Designing a nanobody against an enoyl-CoA hydratase

The target is a bacterial enoyl-CoA hydratase from the Terrabacteria group, possibly one domain of a larger protein. The site is a patch of short helices and loops where hydrophobic side chains lie beside charged ones. All structures and outcomes here are predictions, with no affinity measurements behind them.

Target sequence: MQLKPGDHASLSKTITPEDVAEFARITSDTNPLHLDEEYAKQTRFGGRIVHGMLGASLISAVIGTALGGPIYLGQTLKFVKPIRIGETITATAEVIAVREDKHIVTLKTIVTNERGEEVIVGEATVLPI

Starting nanobody: QVQLQESGGGLVQAGGSLRLSCAASGTTDPINLMGWYRQAPGKERELVAGIDLGGITLYADSVKSRFTISRDNAKNTVYLQMNSLKPEDTAVYYCAAIIITRYIDKYWGQGTQVTVSS

Structure prediction before any mutation:
Amino acid sequence: MQLKPGDHASLSKTITPEDVAEFARITSDTNPLHLDEEYAKQTRFGGRIVHGMLGASLISAVIGTALGGPIYLGQTLKFVKPIRIGETITATAEVIAVREDKHIVTLKTIVTNERGEEVIVGEATVLPI
Amino acid sequence: QVQLQESGGGLVQAGGSLRLSCAASGTTDPINLMGWYRQAPGKERELVAGIDLGGITLYADSVKSRFTISRDNAKNTVYLQMNSLKPEDTAVYYCAAIIITRYIDKYWGQGTQVTVSS
């Protein structure tokens, strides 16, 4: 699959309480900010939030399923807004550069919420096969 | 059918110590988080300390260095060692447990009174 600047894809998912429970169980990330409503209410977030890395995982899904399944080489992430349990989030990946000599592709990666606000921003580097 | 039973509360002089215990029964699932909250008259319930299966601990700032949480996974029991007690520590202390299955379920004990006299 040949990728060129401007190529893009998106994937949306509603993050359920079951997803949060499963992510905590699989990863061992049991931070009470994600699990304990009484604890989380006392933080600046005012309630539980989704694991930032769970939200970011959709970036891998969109690249893997919609952009030809390239080899994933690197990813930068900035967690800029919280994700609430029950929200639908959309991961978008857009090709911004192709390095012809090594065939390395750079993608702009963004996760947005239902209001269109960026909640996670970053870049991926991949190697198409 | 999950039950949490607290013990070890009571009356103590300022500067003294108490050890709270909470035993969980009625489940074969691992208890992912155990901990203690407290509620003084006229105040909201607040986190005191928590501990996960791996022994990672969390403390409220007001109790750091004075309180120590620990757990015995074989007995499904959590302990709170409270040293250098102050009158401000007077509250009902509640044990809490979180069990992660397909869902995140939280359970509370009935509470045990701790009273610290000056």

Numbering is sequential along each chain, with no antibody scheme. Each design is made from, and compared with, the best so far, called the working design.

The first design combines L58D in CDR2 with I98L in CDR3. L58 rests against the target's Y39, and I98 against its L35 and D36. Predicted affinity is lower, and no reliable pose emerges. Aspartate may be a poor partner for an aromatic face, but either mutation could be responsible.

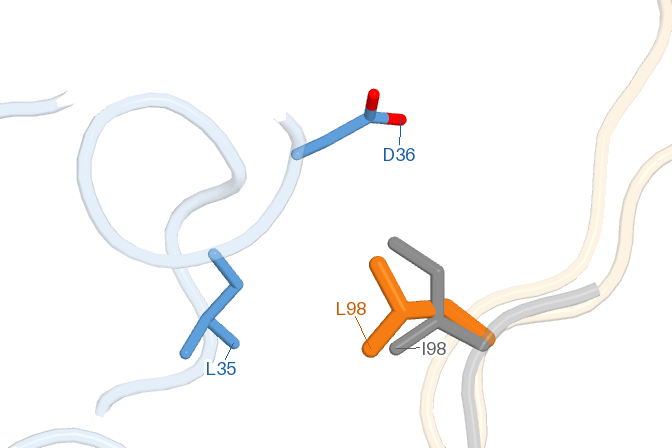
I98L near target L35 and D36, with the old side chain gray, the new one orange and target residues blue. These views use one predicted model apiece and draw its polar contacts as dashes; a bond that most other predictions lack is treated as absent in the text.

Next come I100V and T101I in CDR3, where I100 contacts the target's A21 and L35 and T101 only grazes A21. Predicted binding is weaker, with the nanobody's placement uncertain. Valine may cover too little of this hydrophobic patch, though the added bulk at 101 could also matter.

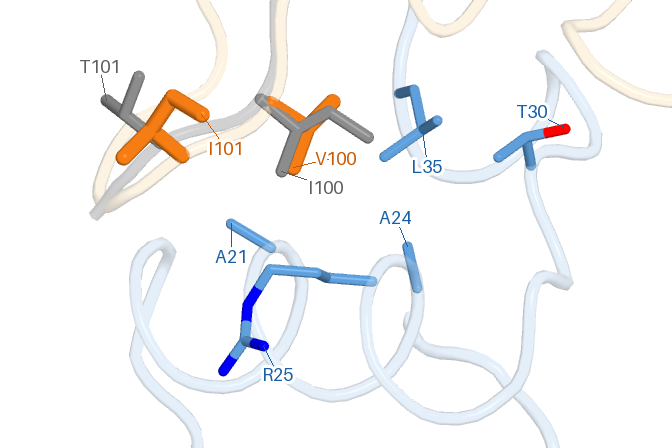
I100V and T101I near target A21, A24, R25 and L35.

L58N and I104L change the leucine beside the target's Y39 and a CDR3 isoleucine lying against its A21 and L35. The pair lowers predicted affinity and leaves no dependable pose. Lost hydrophobic contact at 58 and altered branching at 104 are both plausible causes.

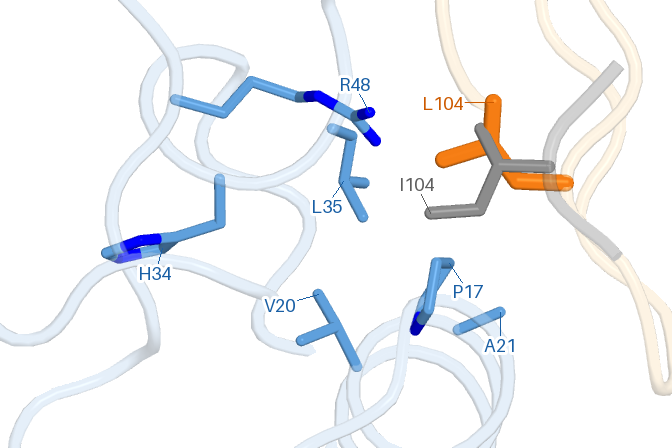
I104L near target P17, V20, A21 and L35.

L58F and I100L again replace residues touching the target's Y39 and its A21 and L35, respectively. Predicted binding is stronger, and this becomes the working design. F58 reaches the target's P32 as well as Y39, while L100 adds A24 and R25. Both seem to cover more surface, so neither gets sole credit.

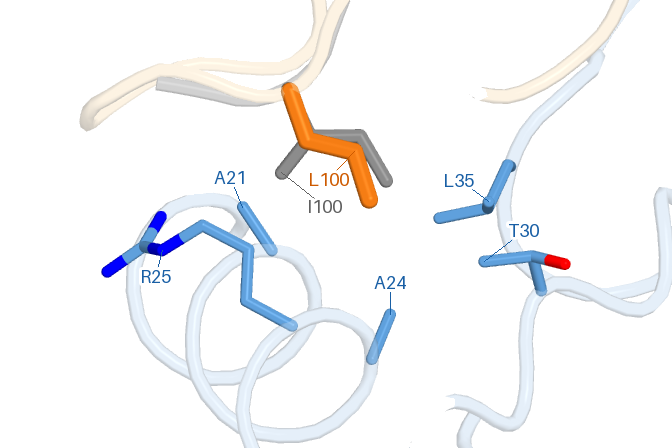
I100L near target A21, A24, R25 and L35.

N32W in CDR1 comes with I104K. N32 brushes the target's T30, while I104 now sits against its V20, A21 and L35. Predicted affinity is far lower, and the complex has no trustworthy arrangement. A charge on that hydrophobic patch is probably costly, and tryptophan may crowd the edge.

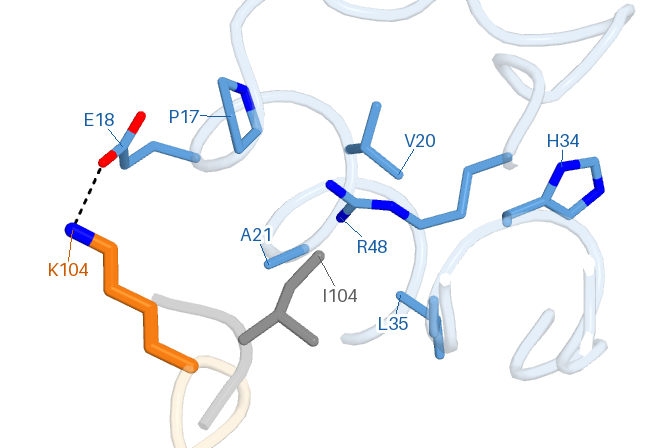
I104K near target V20, A21 and L35.

F58L and L100M replace the ring against the target's P32 and Y39 and the leucine spanning its A21, A24, R25 and L35. The result is much weaker predicted binding, without a settled pose. Leucine at 58 is compatible with the starting complex, which casts some suspicion on the flexible methionine.

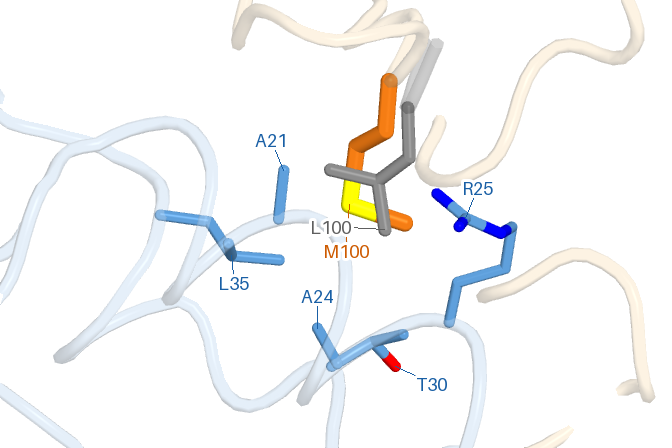
L100M near target A21, A24, R25 and L35.

F58H is then paired with Y103G in CDR3. F58 contacts the target's P32 and Y39, and Y103 its E18. Predicted affinity is higher, so both mutations are carried forward. H58 makes no steady contact, and G103 just skims the target's P17, E18 and A21. Binder L33 also loses P32 and L35, and L100 loses A24. These contacts don't explain the gain, though glycine might let the loop adopt a more comfortable shape.

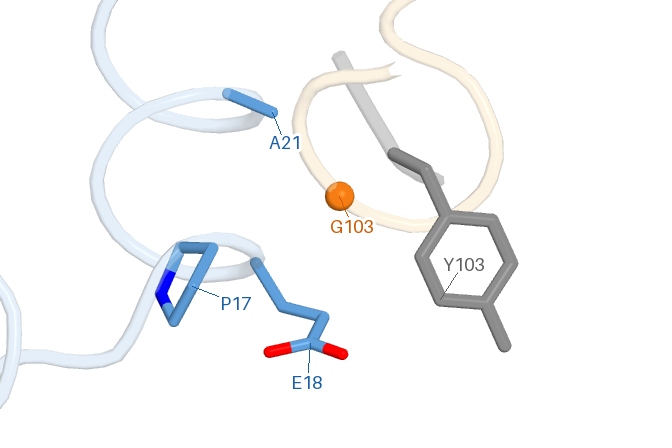
Y103G near target P17, E18 and A21.

N32K and K106Y alter an asparagine now lightly touching the target's R25 and a CDR3 lysine salt-bridged to its D36. Predicted binding is much weaker, with no credible pose. Tyrosine cannot make the salt bridge, and lysine at 32 may be repelled by R25.

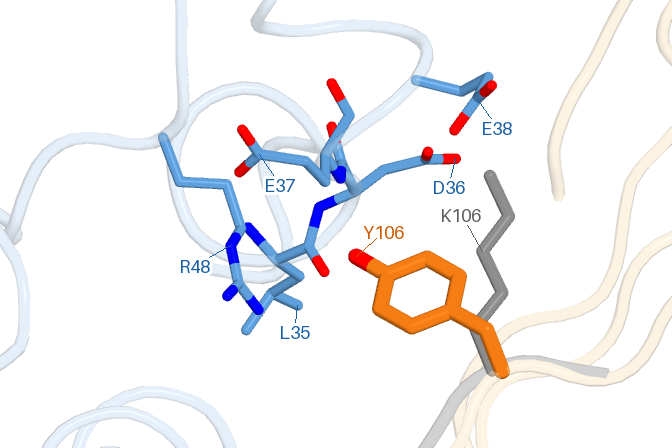
K106Y near target D36 and E38, with the variant laid onto the earlier design's pose.

L100I and G103Y restore two starting residues. L100 currently contacts the target's A21, R25 and L35, and G103 lies just within reach of its P17, E18 and A21. Predicted affinity is lower. I100 loses R25, Y103 meets E18 again, and binder D52 loses a hydrogen bond to the target's T30. Binder L33 regains the target's P32 and L35, and H58 picks up Y39, but these apparently don't compensate.

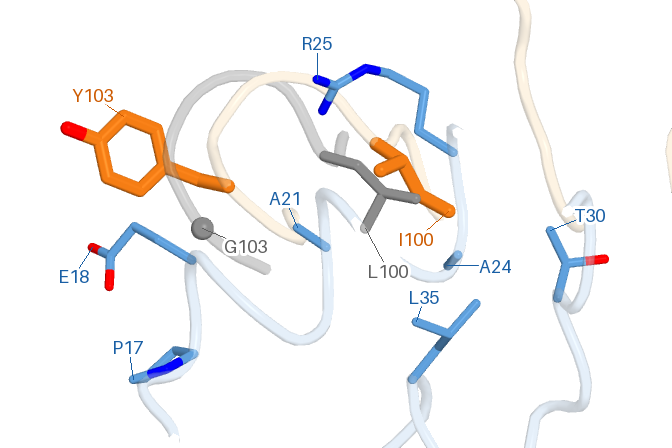
L100I and G103Y near target E18, A21, R25 and L35.

G103V alone replaces the glycine skimming the target's P17, E18 and A21. This gives far weaker predicted binding. V103 contacts E18, and binder L33 and H58 gain the same contacts as in the previous design. Both tyrosine and valine accompany poorer results than glycine, which suggests that backbone freedom matters more here than touching E18.

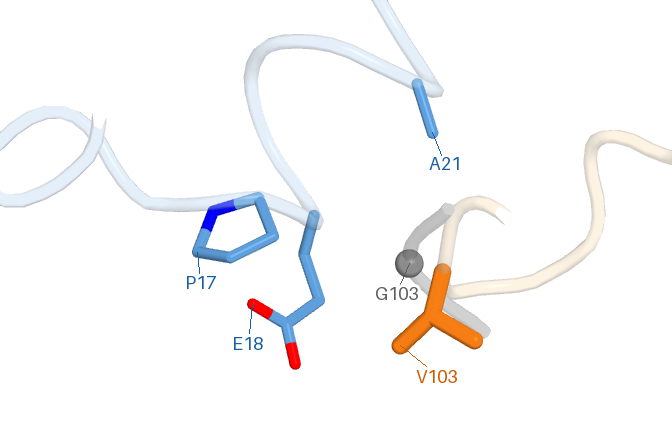
G103V near target P17, E18 and A21.

L100R changes only the leucine against the target's A21, R25 and L35. Predicted affinity is much lower, and the binding mode is unresolved. Arginine would bring a positive charge onto a mostly hydrophobic patch next to R25, probably a double penalty.

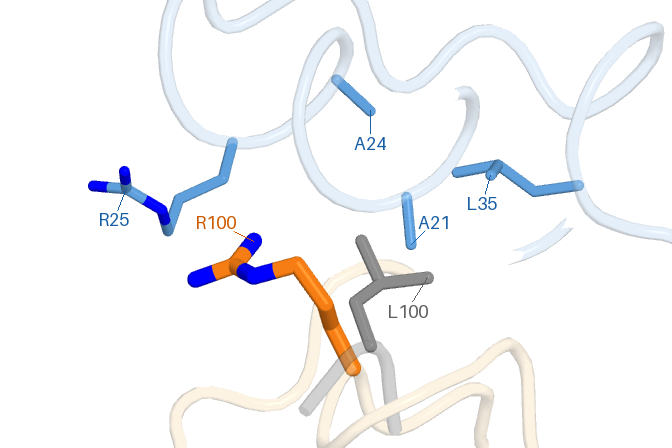
L100R near target A21, A24, R25 and L35.

L100Y replaces that same leucine, together with R102M at a CDR3 residue that grazes the target's E18. Predicted binding is far weaker, again with no reliable placement. The ring may be too large for the patch, although losing a positive charge near E18 could contribute.

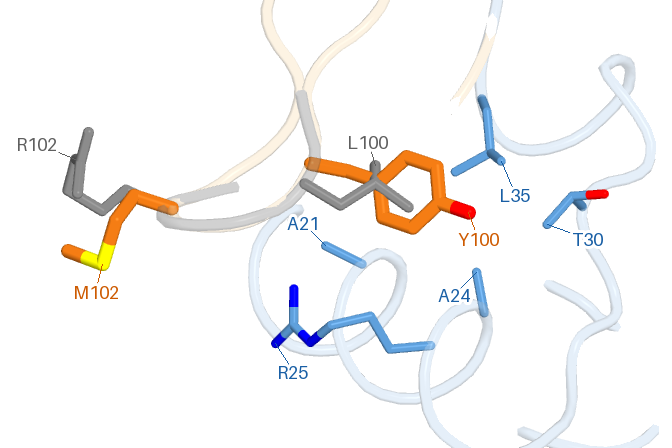
L100Y and R102M, shown with target A21, A24, R25 and L35.

I104V trims one carbon from the isoleucine now touching the target's V20 and L35. Predicted affinity comes out much lower. V104 contacts A21 and L35 but no longer V20, so the extra carbon seems important for filling this hydrophobic spot.

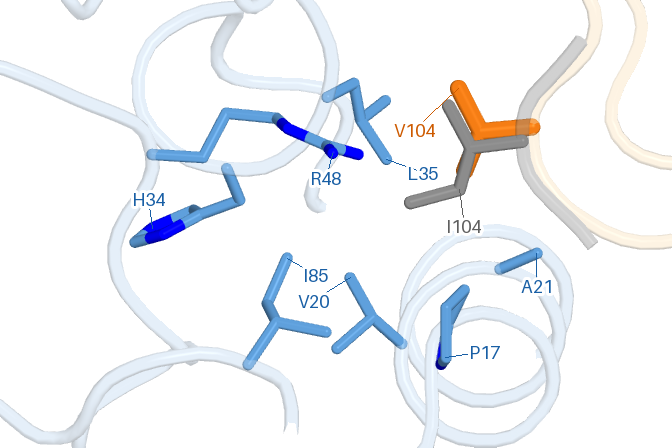
I104V near target V20, A21 and L35.

I104F puts a ring in place of the same isoleucine, beside the target's V20 and L35. Here predicted binding is much weaker, and no convincing pose forms. Taken with valine, this suggests that the spot demands a particular shape as well as hydrophobicity.

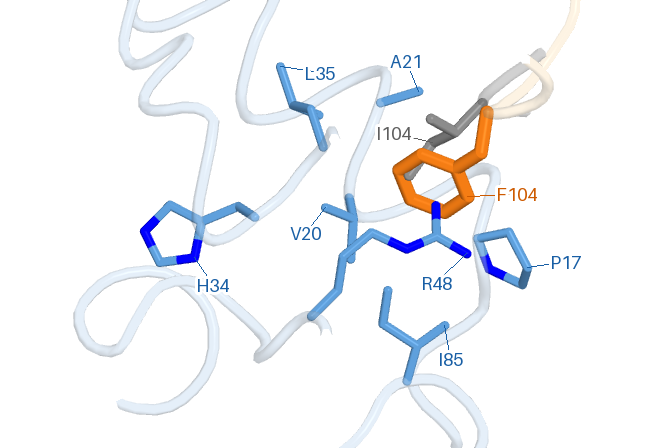
I104F near target V20, A21, H34 and L35.

K106F replaces the lysine that lies against the target's D36 and forms a salt bridge with it. Predicted affinity is far lower, with the pose left in doubt. As a lone mutation, it supports the idea that this acidic stretch needs a positive partner, and it suggests that K106Y could account for the earlier loss by itself.

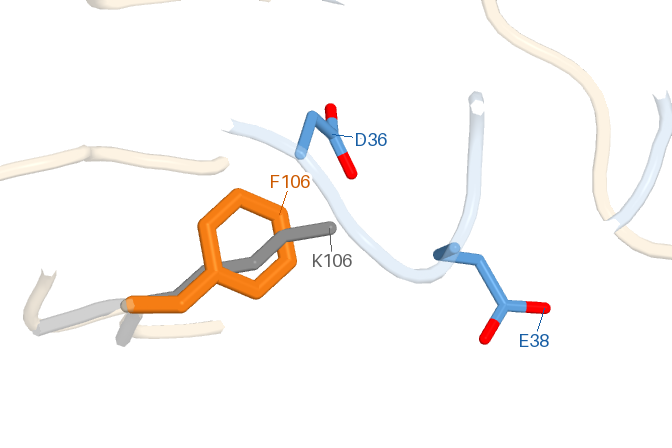
K106F near target D36 and E38.

D52G removes a CDR2 side chain that touches the target's T30 and hydrogen-bonds to it. Predicted binding is weaker. G52 has no lasting target contact, so the lost interaction is a likely cause, though glycine may also loosen the loop.

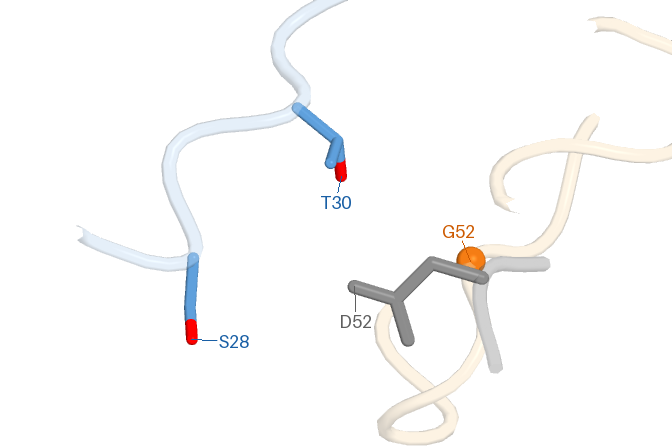
D52G near target S28 and T30.

I104S swaps the isoleucine against the target's V20 and L35 for a small polar residue. The predicted affinity is much lower. S104 hydrogen-bonds to the target's R48 and the backbone of L35, and binder L33 gains contact with the target's P32. The new hydrogen bonds apparently cannot replace the hydrophobic fit, perhaps because they must compete with water.

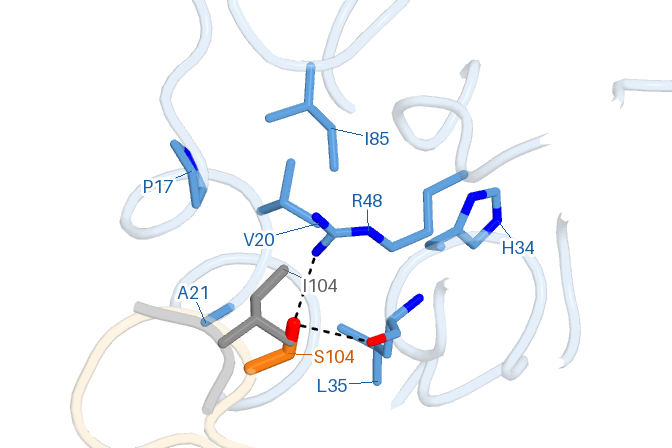
I104S near target V20, L35 and R48.

N32D gives a negative charge to the CDR1 position that brushes the target's R25. Predicted binding is stronger, and the mutation is kept. D32 itself makes no steady contact, but binder L33, H58 and L100 gain the target's L35, Y39 and A24, respectively. Meanwhile, binder R45 and D52 lose hydrogen bonds to the target's Q42 and T30, and I104 loses V20. Longer-range attraction to R25 or a small shift of the whole nanobody could explain the gain, but the contacts don't settle it.

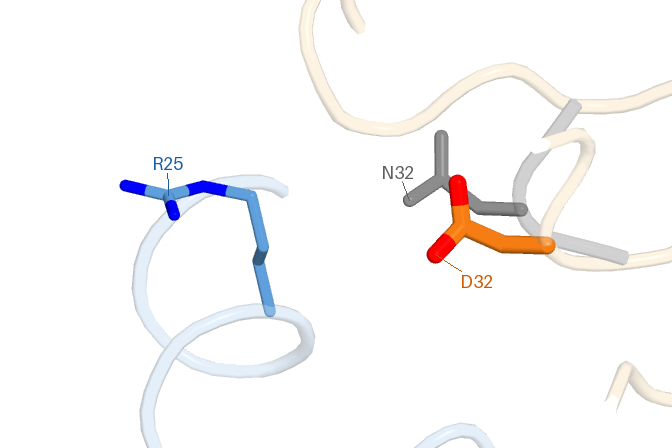
N32D near target R25.

This last design is the best overall. It carries N32D, L58H, I100L and Y103G, has a confidently modelled interface, and has much higher predicted affinity than the start.

Final nanobody: QVQLQESGGGLVQAGGSLRLSCAASGTTDPIDLMGWYRQAPGKERELVAGIDLGGITHYADSVKSRFTISRDNAKNTVYLQMNSLKPEDTAVYYCAAIILTRGIDKYWGQGTQVTVSS

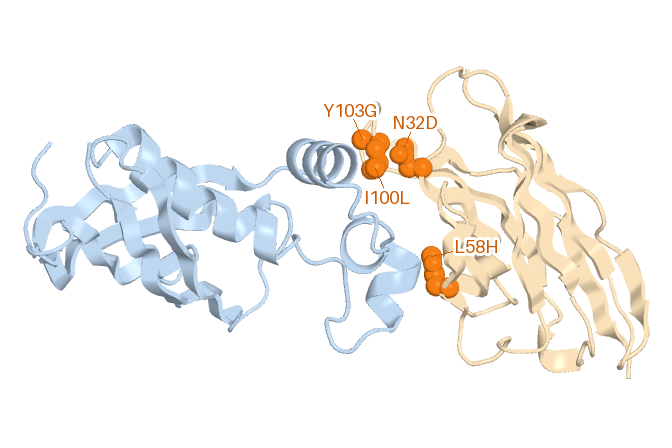
The final complex, with the target pale blue, the binder pale orange and side chains that differ from the start as orange spheres.

The predictions favor closely fitted aliphatic side chains over the target's hydrophobic patch. Binder L100 spans the target's A21, A24, R25 and L35, while I104 ends up against P17 and A21, and binder L33 and I98 help cover L35. Every design that moves away from leucine at 100 or isoleucine at 104 fares worse, although some carry a second mutation.

At the target's acidic D36 and E38, the predictions favor lysine at binder position 106, which salt-bridges to both in the final model. Framework Y37 hydrogen-bonds to D36, and W108 rests against E38, though neither is varied here. Framework L47 and H58 cover the target's Y39, with H58 also reaching P32. A ring at 58 appears in every improved design but is never tested alone. Around the edges, the favored residues are glycine at 103 and aspartate at 32 and 52.

The predictions argue against a positive charge at 100, a smaller, aromatic or polar residue at 104, an aromatic in place of K106, and valine at 103. Extra contacts or hydrogen bonds do not reliably mean stronger predicted binding when they come at the expense of these fits.